The starting design is a 92-residue minibinder that lays its third and fourth helices, with some help from the first, against a Tsi6 family immunity protein from Weeksellaceae. Nothing here is tested in the laboratory: all structures and effects on binding are computed.

Target: MNYKEVTTQKEYKNLLNELSVESKNFADKYPQVSIYKSIYNQINDIKNAISNNIRLSENEIYERYSIGAIAIKNFDCDQEIFGRKLQDVFGGLFEYWDMPEK

Starting design: MSSREEAIEFIESLIKKFKKEGESPALIAFLEFLLALAKSDDDDLDVDEIRKEAAKILKKAAPKIPRRTRWEAAIALSLVIDILRERKKKKK

Binder Ala55, Leu77, Ser78 and Ile81 gather around target Tyr62, while binder Ala74, Ile75 and Leu79 cover a largely nonpolar patch that includes target Gly68, Ala69, Phe90 and Phe94. Around this core, binder arginines pair with target Glu5, Glu63, Asp88 and Glu95. Each trial alters the best design so far, called the template, and is compared with it. Swaps are always in the binder.

Trial 1: What do R51H, K59F and A74G do?

Result: The design ranks far worse and has no reliable binding pose. In the template, Arg51 forms a salt bridge with target Glu63, Lys59 touches target Glu58, and Ala74 rests on target Phe94. Removing positive charge beside acids may hurt, as may placing flexible glycine in a helix.

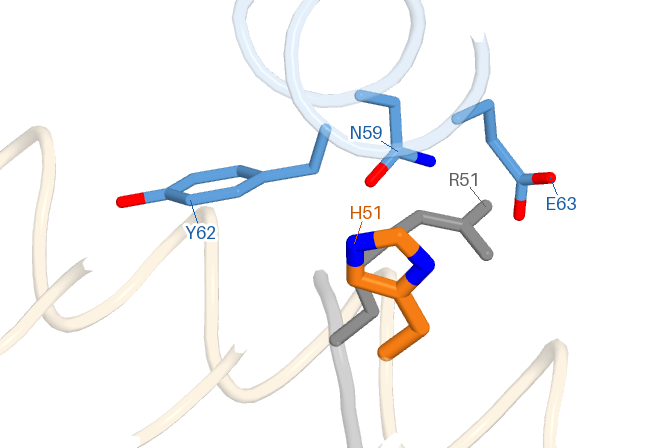
R51H is shown with the old side chain gray, the new one orange, and target Asn59, Tyr62 and Glu63 blue. Each close-up shows one of several predicted models, with close polar atoms joined by dashes; a bond that most other predictions lack is treated as absent in the text.

Trial 2: How do W71K and L79V fare?

Result: They are predicted to strengthen binding and enter the template. Trp71 lies across target Asp88, Gly91, Gly92 and Glu95; lysine keeps the Gly91 contact and forms salt bridges with target Glu5 and Asp88. Val79 retains target Ala69 and adds its neighbor Ile72. Charge pairing and nonpolar packing could both contribute.

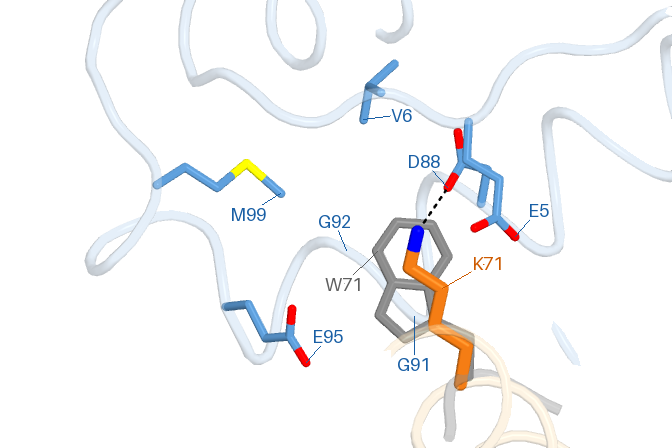
W71K is shown with target Glu5, Asp88, Gly91 and Glu95.

Trial 3: What follows from K52D and R67L?

Result: The pair is predicted to be tolerated, and the template stays. Asp52 hydrogen-bonds to target Asn59, which lysine only grazes, and Leu67 settles against target Thr7 and Glu95. Losses elsewhere, including binder Ala55's contact with target Glu58, may offset these additions.

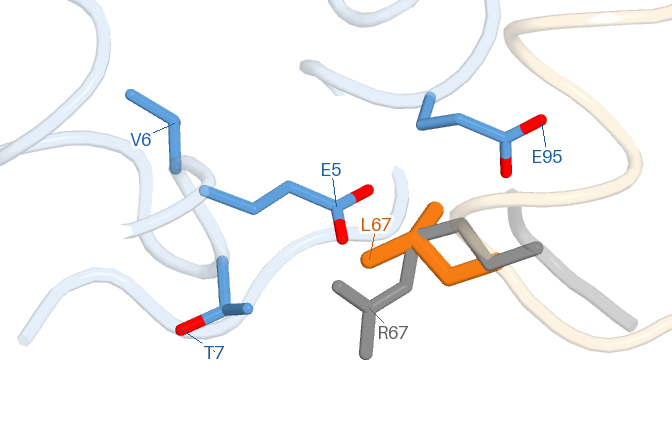
R67L appears beside target Val6, Thr7 and Glu95.

Trial 4: What about R67H with E86W?

Result: This is a large predicted loss. His67 gains a hydrogen bond to target Glu95, while Trp86 makes no lasting contact where glutamate brushes target Lys73. Binder Ile75 also leaves target Gly68. These modest changes do not readily explain so large a drop.

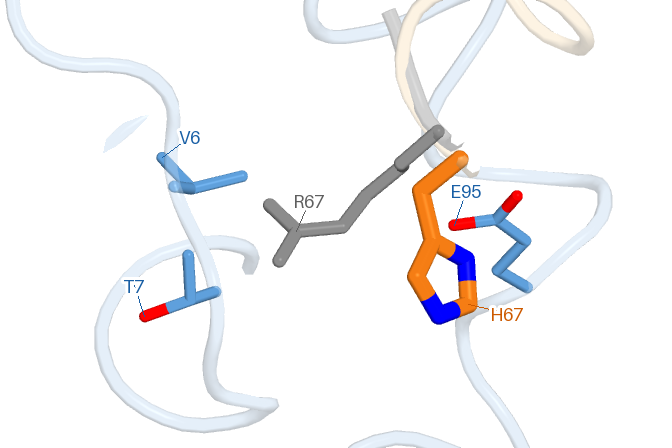
R67H appears beside target Val6, Thr7 and Glu95.

Trial 5: How does the template respond to F10M, A55E and K59R?

Result: The variant is predicted to bind far more weakly. Met10 preserves the contact with target Ile72, and Arg59 the salt bridge with target Glu58. Glu55, however, brings negative charge close to that same glutamate, making repulsion a plausible cause. Binder Ala74 also loses target Tyr62 and Phe94.

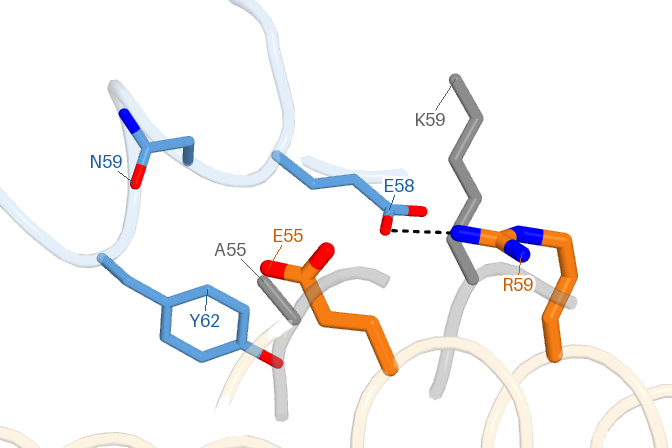
A55E and K59R are drawn with target Glu58, Asn59 and Tyr62.

Trial 6: What is the effect of L58F, K59N and S78F?

Result: The swaps are predicted to be very damaging, leaving the binder's placement uncertain. Asn59 cannot reproduce lysine's salt bridge with target Glu58. Small Ser78 already touches target Phe90, so a ring there may crowd the core.

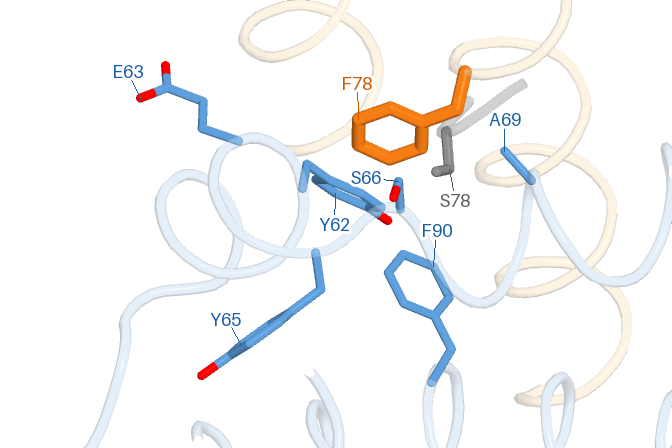
S78F is shown among target Tyr62, Tyr65, Ala69 and Phe90.

Trial 7: Where do L77Y and D82N leave the design?

Result: It ranks far worse, and no dependable complex emerges. Leu77 ordinarily leans on target Tyr62, and Asp82 pairs with target Lys73. Added bulk at the first site or lost charge at the second could be responsible.

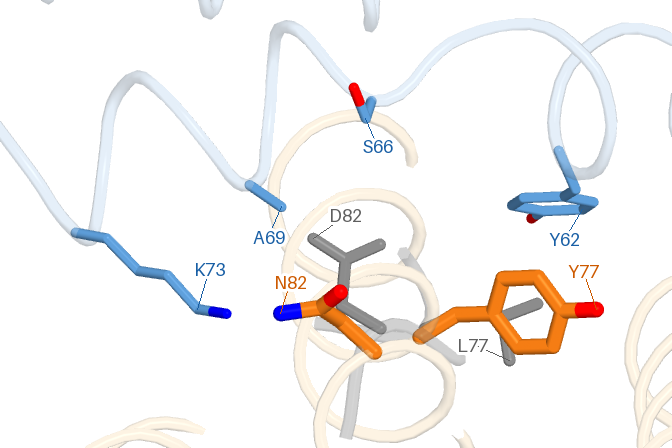
L77Y and D82N appear with target Tyr62, Ala69 and Lys73.

Trial 8: What happens with S3I, K59H and I81V?

Result: Binding is predicted to weaken sharply. Ile3 gains contact with target Lys73, but His59 trades a salt bridge with target Glu58 for a hydrogen bond. Val81, shorter than isoleucine, no longer reaches target Tyr62. These losses may outweigh the new packing.

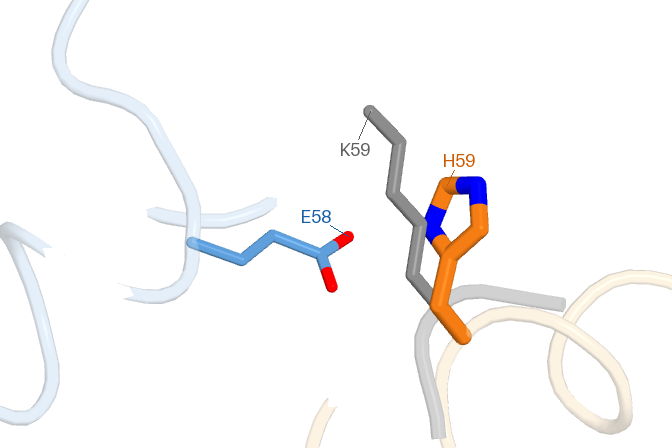
K59H is drawn beside target Glu58.

Trial 9: How do A74V and S78L compare with the template?

Result: They rank far worse. Leu78 touches more of the target than serine does, adding Tyr62, Ser66, Gly68 and Ala69, while Val74 exchanges target Tyr62 for Phe90. Yet binder Lys59 loses its salt bridge with target Glu58. Extra bulk may shift the helices, so more contact need not mean a better fit.

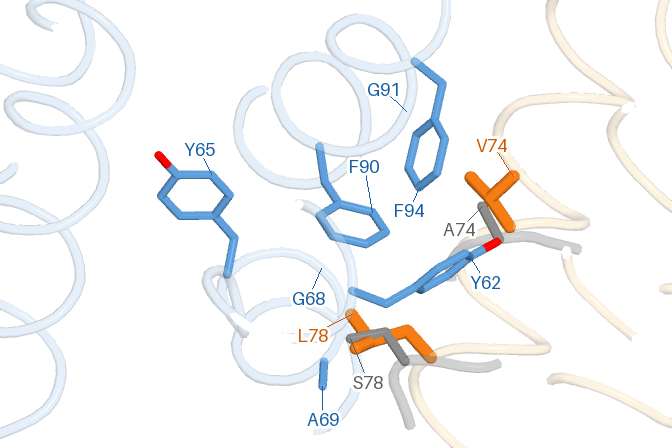
A74V and S78L are shown among target Tyr62, Gly68, Phe90 and Phe94.

Trial 10: What comes of K59Y and R70E?

Result: A large predicted loss follows, with no trustworthy pose. Lys59 and Arg70 form salt bridges with target Glu58 and Glu95, respectively. The swaps remove both positive charges, and Glu70 probably repels arginine's former partner.

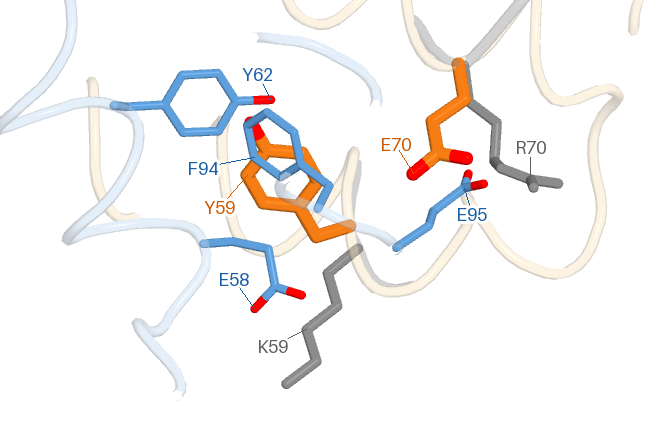
K59Y and R70E are overlaid on the template's pose near target Glu58 and Glu95.

Trial 11: What do S3D and A55V bring?

Result: The pair is predicted to be advantageous and is carried forward. Where serine hardly reaches target Lys73, Asp3 forms a salt bridge. Val55 keeps alanine's contacts with target Glu58 and Tyr62 and adds target Asn59, plausibly filling space without introducing repulsion. Neither swap is tested alone.

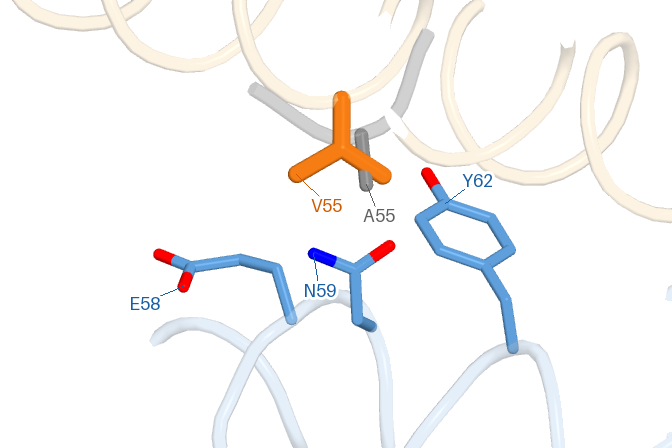
A55V appears with target Glu58, Asn59 and Tyr62.

Trial 12: How do D3K, V55K and I75F turn out?

Result: The design ranks far worse and cannot be placed reliably. Lys3 puts like charge where aspartate pairs with target Lys73, and Lys55 replaces compact packing against target Tyr62. Phe75 may be too large for isoleucine's niche among target Gly68, Ile72, Gln87 and Phe90.

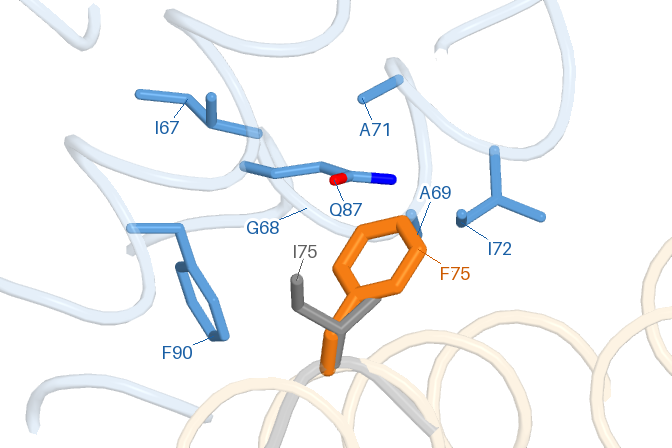
I75F is overlaid on the template's pose among target Gly68, Ile72, Gln87 and Phe90.

Trial 13: What is predicted for A74V, S78T and E86F?

Result: They are predicted to weaken binding greatly, and the pose is unresolved. Ala74 and Ser78 sit against target Tyr62, Phe90 and Phe94, where enlarging both may cause crowding. Glu86 has no stable target partner, so contacts cannot explain any part it plays.

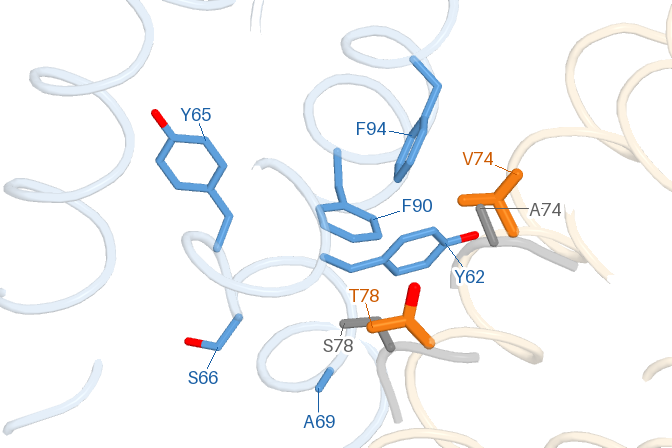
A74V and S78T are drawn with target Tyr62, Phe90 and Phe94.

Trial 14: What changes with A62K, R67L and I81L?

Result: This design is predicted to bind more tightly and becomes the template. Unlike alanine, Lys62 reaches the target, bridging its Glu58 and Glu95. Leu67 gives up arginine's salt bridge with target Glu95 to lie against that residue and target Thr7, while Leu81 maintains contact with target Tyr62. Lys62 is an appealing explanation, but its effect is not isolated.

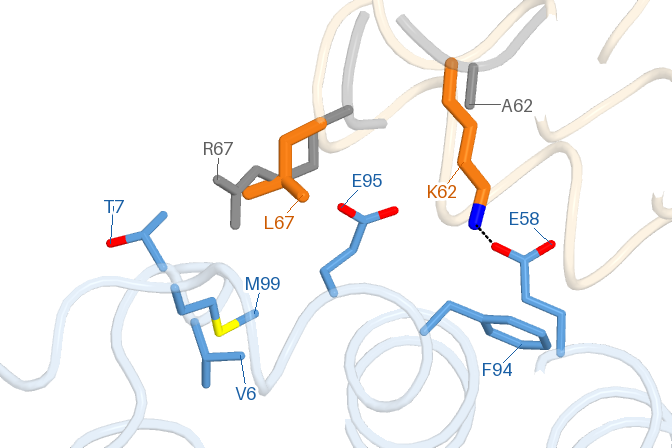
A62K and R67L are shown with target Thr7, Glu58 and Glu95.

Trial 15: How does the design fare with R68G and E72L?

Result: It ranks about the same, so the template stands. Gly68 gives up most of arginine's contact with target Glu5 but removes a like charge near target Arg84, effects that may cancel. Leu72 only skims target Gln87.

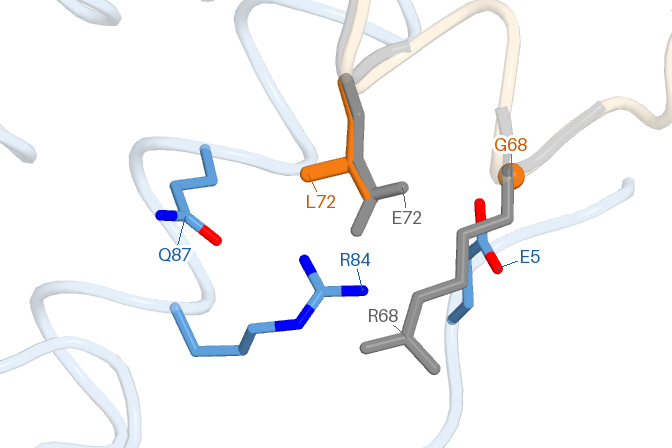
R68G and E72L appear with target Glu5, Arg84 and Gln87.

Trial 16: What do D3N and S78T do?

Result: They are predicted to be tolerated but are not kept. Asn3 still touches target Lys73, without the salt bridge. Thr78 retains serine's contacts and adds target Gly68, perhaps compensating. This suggests that threonine alone does not explain trial 13, although the templates differ.

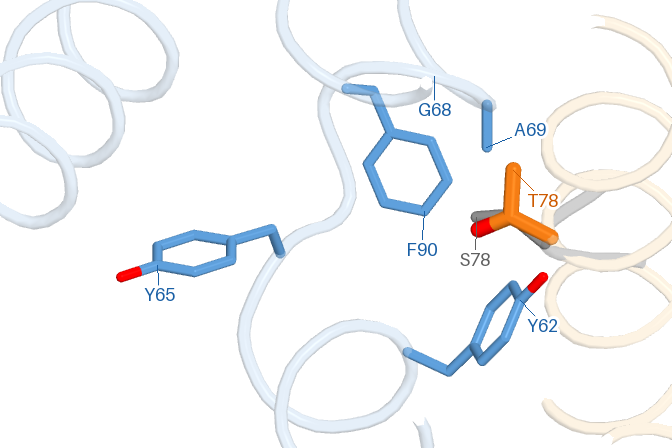
S78T is shown among target Tyr62, Gly68 and Phe90.

The best design overall comes from trial 14. It carries S3D, A55V, A62K, R67L, W71K, L79V and I81L, ranks far better than the start, and has a confidently predicted interface.

Final design: MSDREEAIEFIESLIKKFKKEGESPALIAFLEFLLALAKSDDDDLDVDEIRKEAVKILKKAKPKIPLRTRKEAAIALSVVLDILRERKKKKK

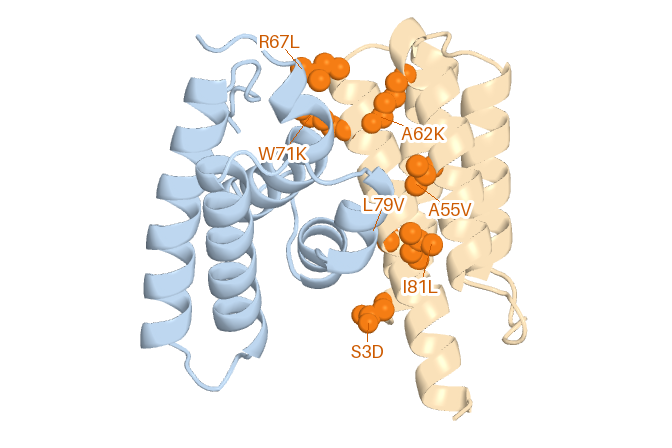
The final complex shows the target in pale blue, the binder in pale orange, and side chains changed from the start as orange spheres.

For this target, the predictions favor a closely fitted core bordered by complementary charges. Binder Val55, Leu77 and Leu81 supply aliphatic packing around target Tyr62, while binder Phe10, Ile75 and Val79 cover target Ile72. Facing the target's aromatic rings, small side chains are favored: alanine at binder position 74, and serine or threonine at 78. The target's acids appear to suit positive charge at binder positions 51, 62, 70 and 71, whereas target Lys73 pairs with aspartates at binder positions 3 and 82.

The predictions argue against acids at binder positions 55 and 70, aromatic rings at 75, 77 and 86, bulky residues at 78, and glycine or valine at 74. Every variant replacing binder Lys59 also ranks far worse, although it is not among the final design's main contacts. Because all swaps come in groups, these preferences for single positions remain inferences.